Client: The target is a bacterial PadR family transcriptional regulator, and the site mixes exposed leucines, isoleucines and valine with charged side chains. How does a helical minibinder cover the greasy parts while accommodating the charges?

Target sequence: MADTNILKHLPLTEATYYILLALVAPKHGYAVMQDAEDISQGTIRLAPGTLYGALSTLENNGLISMVGKEGRRKIYQITETGIRVLLGQIQRMEIMLQSAAKNFDLWQERTAEEESHD

Starting binder: DKELAENIMRDIRIIGKLFSLAYRQSLDKDEEDLKEFNRIAKEMLKVLRKAAKDGISPEEAKRLEKEKNRLLIEAFTVIYKIMQKNAKKKQ

Here is the predicted structure of the unmutated complex.
């Protein structure tokens, strides 16, 4: 079923989800902040302190790692564990959408039955 | 290995859906993105085929899972590139 190593990391916050997604490509923290805002269409905006706190937590949990430096800037990238966690979160969000769609279908069926009494 | 094969099938389904959504929204419909994703998907199917065999050793299962994770990173890289292009064109 699910990899037991990843279950302890789920669910992700929305901000953490976009940070992991951005770190599929290696980059430094400021670039992560910009990318998260871009791919979330502005629904997530990260302050630098919040970003670097999240990066530290993700690195301590083994979901990202430092893969290089450019001068004083650390370059991060998602790990294999991080990819599995990211996929686990996406599966959870897919379940949320499916359950919502099922409930809307039931609502539409009841409405149609009531209207067919003409 | 039934569990490993099921995990790989789930992963293939998810990345396929993500690629399709990103590609449909792209303005350029870049054929090289499609070719690259299809190559990765074919490699994932080869890993699935091996993982679905009965009686694979723990060492082989671990090797297949590591190969699958590498292919996932490649797939997400293609998807992410398309997502970035789509986001920039909306600015």

Consultant: Its first and third helices face that surface. Every structure and effect I describe is computed, not measured, with outcomes resting on how a prediction rates the interface. Each trial is compared with the template, the best design so far.

Client: Take L72V with Q91Y. Binder L72 rests against target I83 and L87, while binder Q91 has no lasting partner.

Consultant: Predicted binding is essentially unchanged, so the template stays. The shorter valine keeps target I83 but loses L87, and the tyrosine finds no partner.

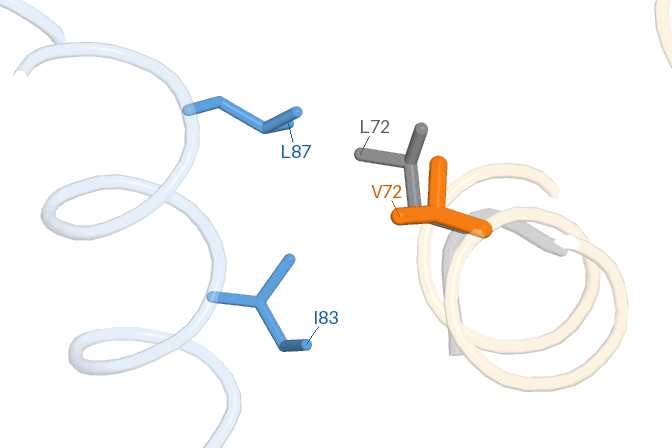
L72V beside target I83 and L87, with the old side chain gray, the new one orange and target residues blue. Here and below, any dashes link polar atoms that lie close in one sampled model; some don't hold up in repeat predictions, and the text doesn't count them.

Client: What about E65D, Q84H and K90E? Binder E65 pairs with target R84 but lies near the like-charged D3, Q84 hydrogen-bonds to target D35, and K90 grazes target Q41.

Consultant: The set is predicted to be harmless, though not worth keeping. Histidine preserves the D35 bond, while aspartate only brushes target R84, suggesting that the original salt bridge is dispensable.

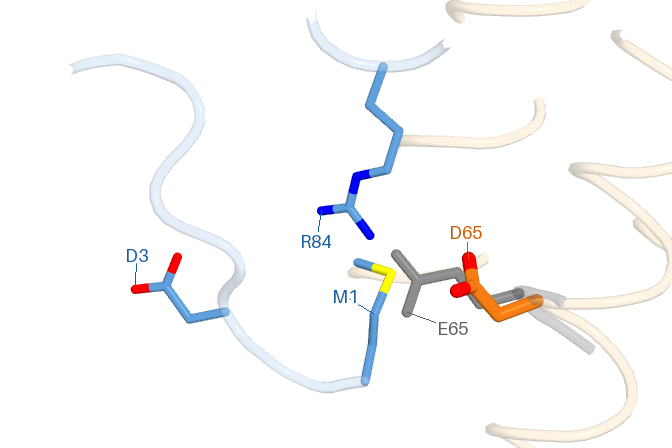
E65D with target M1, D3 and R84.

Client: And T77L, Y80F and Q84N? Binder T77 skims target V24. Y80 lies against target L21, A22, D35 and I39 and hydrogen-bonds to K27 and D35, while Q84 also bonds to D35.

Consultant: This ranks lower, with no reliable placement of the binder. Removing the tyrosine hydroxyl while shortening the glutamine may weaken the polar attachment, but no single change can be blamed.

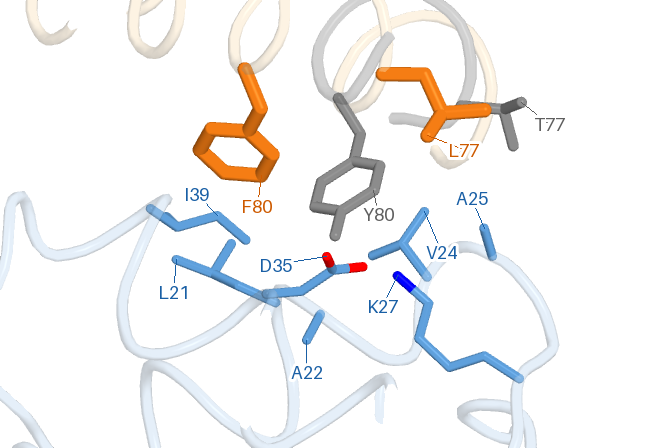
Y80F and T77L near target V24, K27, D35 and I39.

Client: Consider E65K, F76K and Y80L. Binder E65 and Y80 sit as before, and F76 spreads over target L21, V24, I83, L86, L87 and I90.

Consultant: Predicted affinity falls, and the docking is again uncertain. A lysine charge amid that hydrocarbon is a plausible cause, although the other changes aren't tested separately.

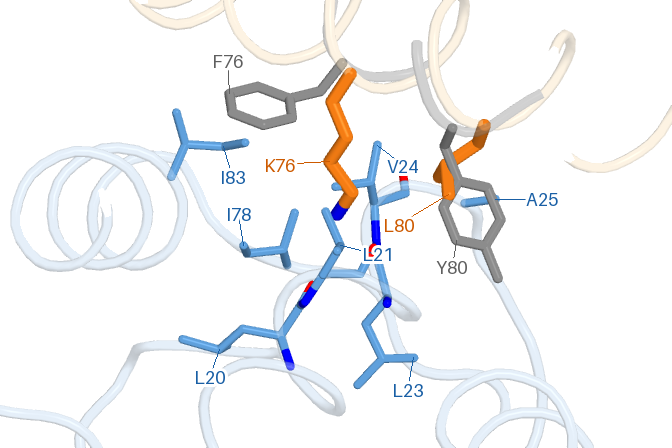
Y80L and F76K laid onto the earlier pose, near target L21, V24 and I83.

Client: How does Q91V do alone, replacing the binder's unengaged final glutamine?

Consultant: It ranks about level and isn't adopted. Valine makes no steady contact either, so this tail probably contributes little here.

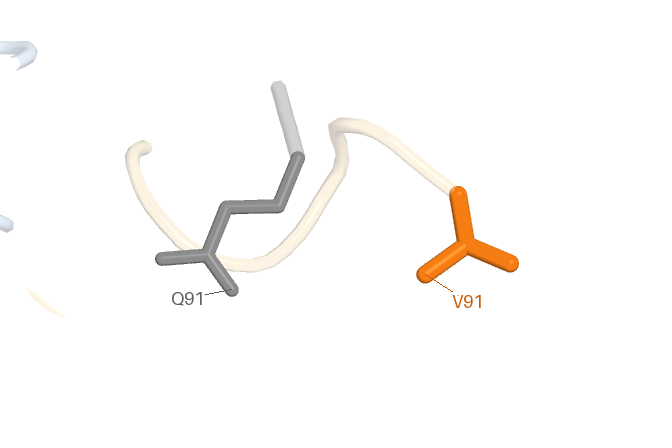
Q91V, with the old binder laid onto the new pose and no target residue close enough to draw.

Client: Then F76M alone, replacing the ring on that broad hydrophobic patch?

Consultant: Predicted affinity rises sharply, and this becomes the template. Methionine touches just target V24 and I83, but its neighbours gain: binder N69 reaches target I83, I73 meets target I78, and T77 hydrogen-bonds to the backbone of target V24. Binder D11 and L72 slip off target L87. A slimmer, flexible side chain may let the helix seat better, even while touching less itself.

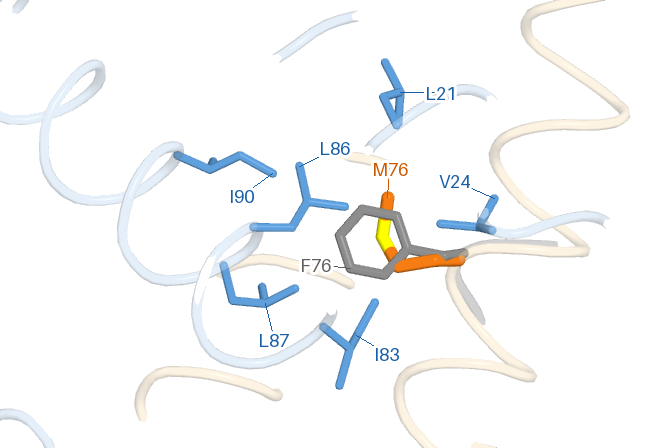
F76M among target L21, V24, I83, L86, L87 and I90.

Client: What of N7D and K66R? Binder N7 has no regular contact, and K66 forms a salt bridge with target E80.

Consultant: Predicted binding stays about the same, as does the template. Arginine leans on target E80 without the bridge, and aspartate brushes target M1.

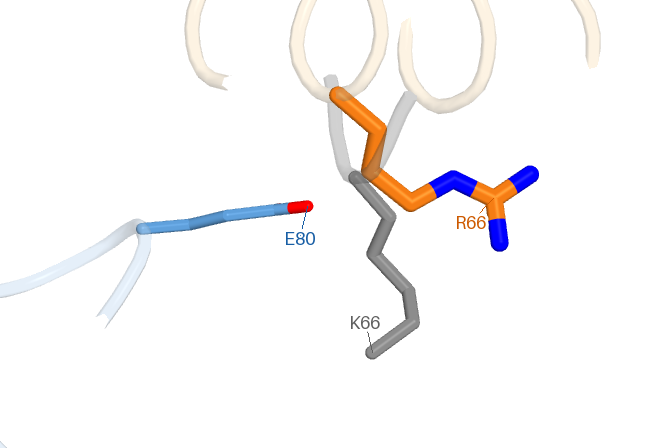
K66R beside target E80.

Client: Try I15M, M76W and Q91E. Binder I15 grazes target L87, M76 touches target V24 and I83, and Q91 now hydrogen-bonds to target D38.

Consultant: Predicted binding is much weaker, and no dependable complex emerges. Tryptophan may be too bulky where methionine outdoes phenylalanine, and glutamate could repel target D38.

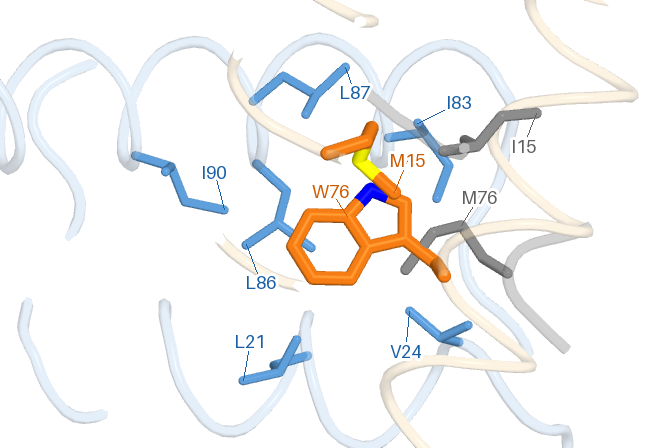
M76W and I15M near target V24, I83, L87 and I90.

Client: And N7S, L27K and M76F? Of those binder residues, only M76 holds the target, at V24 and I83.

Consultant: That ranks far lower. Phenylalanine regains its broad footprint, while the other two stay unengaged. Given the earlier single change, the ring is the likely cause: touching more needn't mean fitting better.

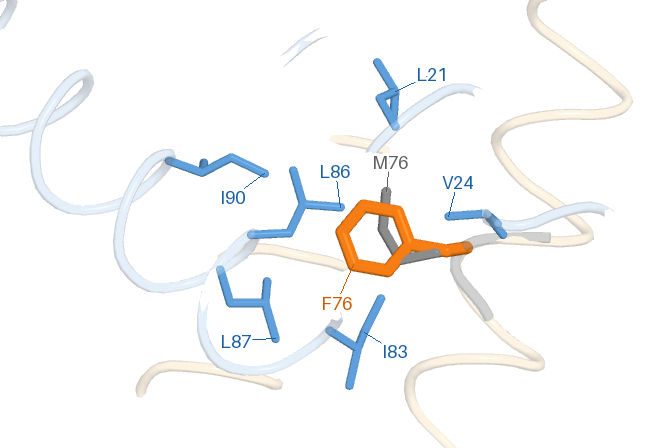
M76F among target L21, V24, I83, L86, L87 and I90.

Client: How about K17Q, Y80H and A87V? Binder K17 pairs with target E94, and A87 skims target D38 and I39. Y80 keeps its original partners and also touches target V24.

Consultant: The combination is predicted to be harmful. Glutamine gives up the salt bridge, and histidine keeps a bond to target D35 but loses K27 and I39. Valine's closer contact with target D38 and I39 apparently doesn't compensate.

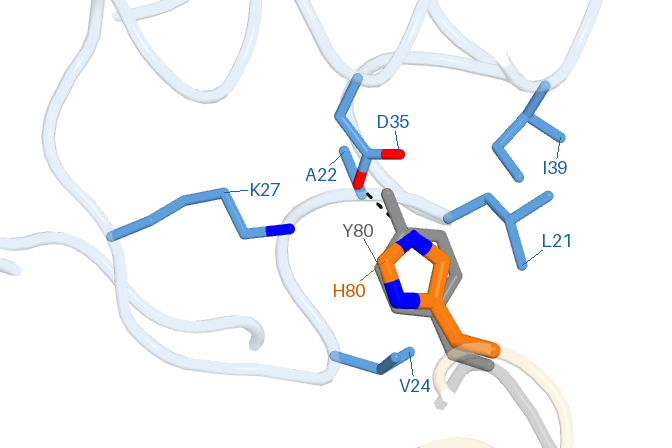
Y80H with target L21, A22, V24, K27, D35 and I39.

Client: Now I73Y, Y80W and A87H. Binder I73 rests on target I78 and I83, with Y80 and A87 as just described.

Consultant: Predicted affinity falls steeply. The new tyrosine hydrogen-bonds to target Q77 and histidine to target D38, but tryptophan loses the bonds to target K27 and D35. Binder K66 and N69 also leave target E80, so the added bulk may shift the helix.

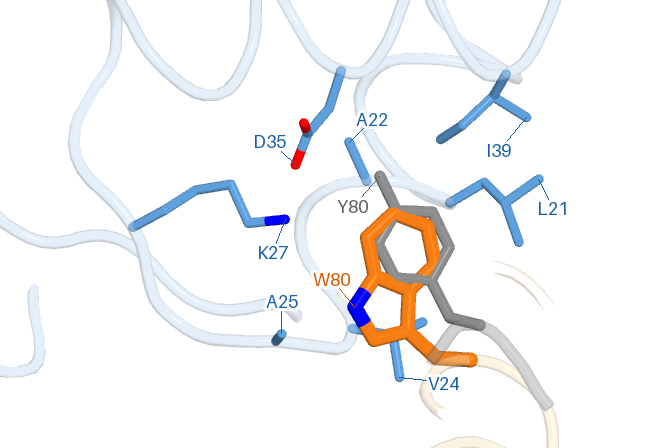
Y80W with target A22, V24, K27, D35 and I39.

Client: What does K90R do, where the binder's lysine just reaches target Q41?

Consultant: Predicted binding is effectively unchanged, so it isn't kept. Arginine finds no stable partner, and binder Q91 loses its bond to target D38, which suggests that bond matters little.

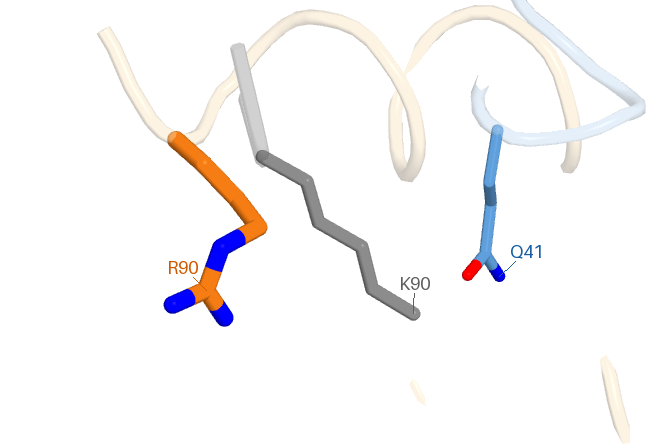
K90R near target Q41.

Client: Take D11L, L72F and Y80E. Binder D11 grazes target L87, L72 touches target I83, and Y80 spans the patch between target V24 and D35.

Consultant: Predicted binding is greatly reduced, with no trustworthy pose. Glutamate would bring negative charge beside target D35 and onto nonpolar residues, a likely cost, though the other changes may contribute.

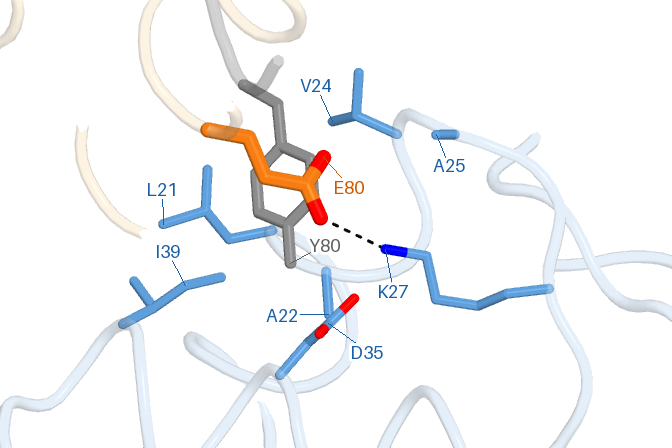
Y80E near target A22, V24, D35 and I39.

Client: And I14M, T77Q and Y80L? Binder I14 lies against target L87, I90 and Q91, T77 bonds to the backbone of target V24, and Y80 still bonds to target K27 and D35.

Consultant: This ranks higher, and all three changes enter the template. Methionine keeps the isoleucine's partners, and glutamine retains the backbone bond while also leaning on target V24. Leucine sits against target A22 and I39, so the tyrosine's hydrogen bonds aren't essential in this setting. The earlier Y80L came with F76K, which may explain the different result. Credit here belongs to the group.

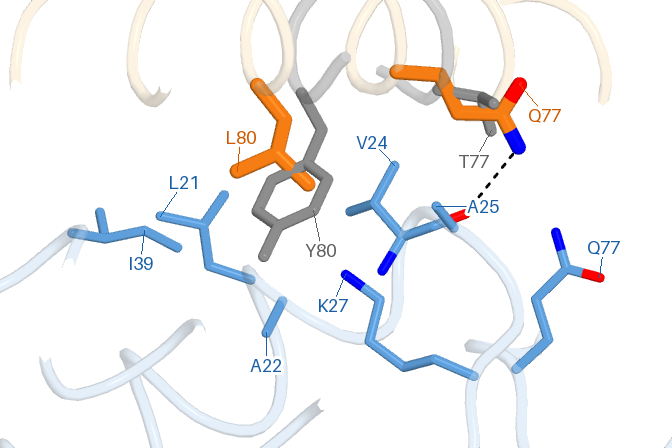
Y80L and T77Q with target A22, V24, A25 and I39.

Client: What about K17R and K68E? Binder K17 bridges to target E94, and K68 has no steady contact.

Consultant: Predicted binding is improved, and both are carried forward. Arginine keeps the bridge, while glutamate brushes target R84. That arginine on the target now also pairs with binder D11, and binder N69 hydrogen-bonds to both it and target E80. Swapping a positive charge for a negative one nearby may encourage this network.

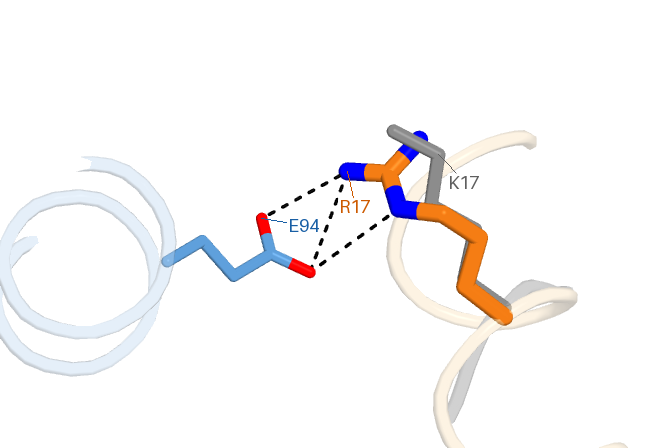
K17R beside target E94.

Client: Consider R13K, E65S and Q84I. In this template binder R13 and E65 have no lasting partners, and Q84 hydrogen-bonds to target D35.

Consultant: Predicted affinity rises, giving a new template. Isoleucine lies against target D35 without a hydrogen bond, and binder M83 gains contact with target I39. Better nonpolar coverage may be the reason, although the two changes that make no contact could also help.

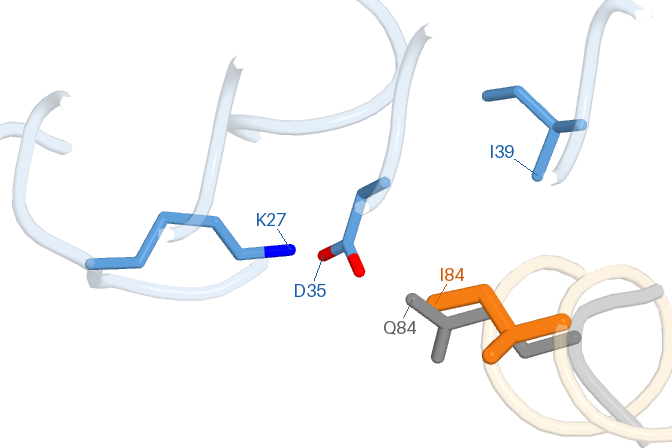
Q84I with target K27, D35 and I39.

Client: How do L18W and K66M fare? Binder L18 touches target I90, and K66 leans on target E80.

Consultant: Predicted binding is weaker. Tryptophan keeps target I90 and adds M93, whereas methionine hardly reaches target E80. Either the ring's bulk or the lost positive charge could be responsible.

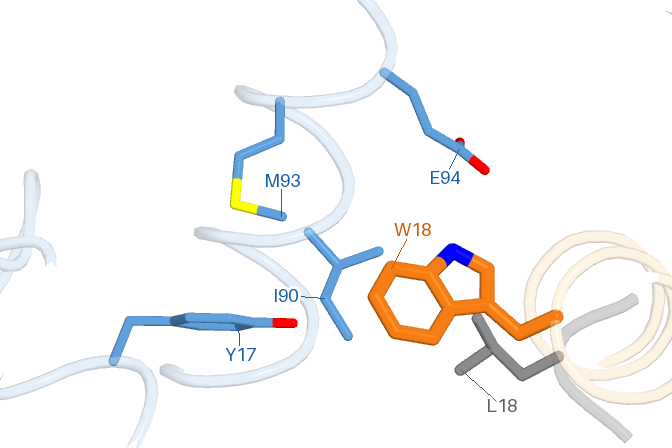
L18W with target Y17, I90, M93 and E94.

Client: And E68N, N69T and I84K? Binder E68 brushes target R84, N69 bonds to target E80 and R84 and touches I83, and I84 rests against target D35.

Consultant: The variant ranks lower. Lysine forms a salt bridge with target D35, but threonine loses the asparagine's hydrogen bonds and its contact with target I83. Disrupting that network probably outweighs the new pairing, though the changes aren't separated.

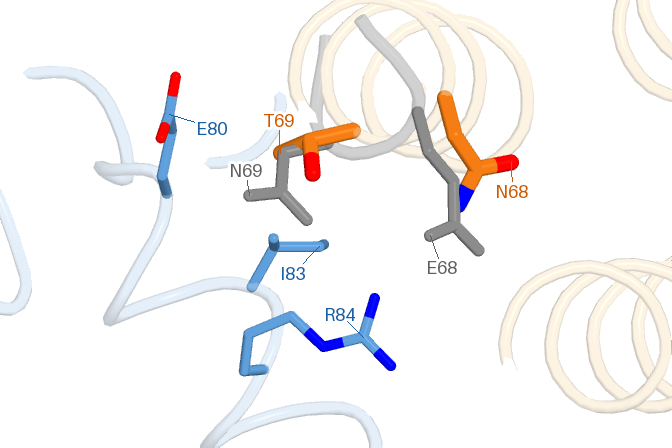
N69T and E68N with target E80, I83 and R84.

Client: What about L18A alone, at the binder's contact with target I90?

Consultant: It is predicted to be very harmful. Alanine no longer reaches target I90, and farther away binder K66 leaves target E80 and M83 leaves target I39. The leucine seems to steady the whole arrangement.

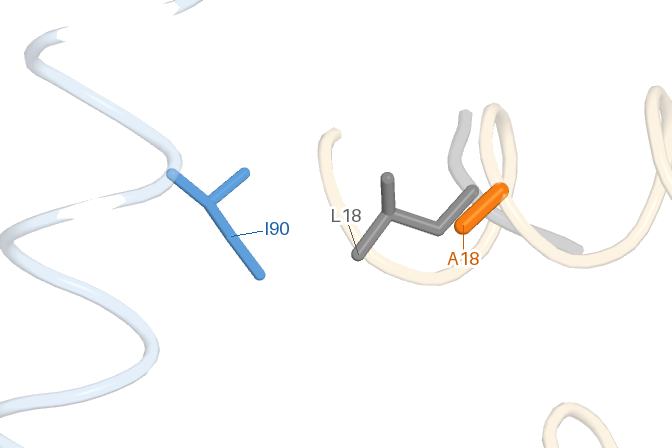
L18A near target I90.

Client: Which design comes out best overall?

Consultant: The template completed by R13K, E65S and Q84I, which also carries F76M, I14M, T77Q, Y80L, K17R and K68E. It ranks far higher than the start, with a confidently predicted interface.

Final binder: DKELAENIMRDIKMIGRLFSLAYRQSLDKDEEDLKEFNRIAKEMLKVLRKAAKDGISPEEAKRLSKEENRLLIEAMQVILKIMIKNAKKKQ

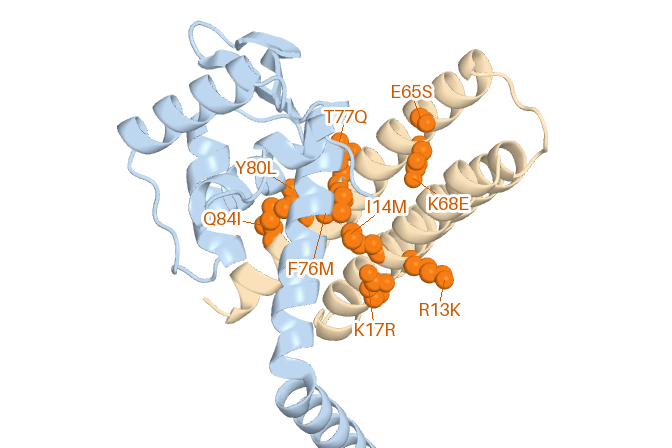
The final complex, with the target pale blue, the binder pale orange and side chains differing from the start as orange spheres.

Client: So what does this target want from a binder?

Consultant: The predictions favor moderately sized nonpolar side chains with polar partners alongside. The clearest cases, from single changes, are binder M76 against target V24 and I83, and binder L18 against target I90. Binder M14, L72 and I73 extend the cover over target L87, I90, I78 and I83, while binder L80, M83 and I84 cover the region around target A22, I39 and D35.

For polar contacts, they favor binder R17 opposite target E94, D11 opposite target R84, N69 linking target E80 and R84, and Q77 bonding to the backbone of target V24. That evidence comes from grouped changes and modelled contacts, so it is less certain.

They argue against phenylalanine at binder position 76 and alanine at 18 and, more tentatively, against tryptophan or charge at 76 or 80. The binder's last two residues appear to offer little gain.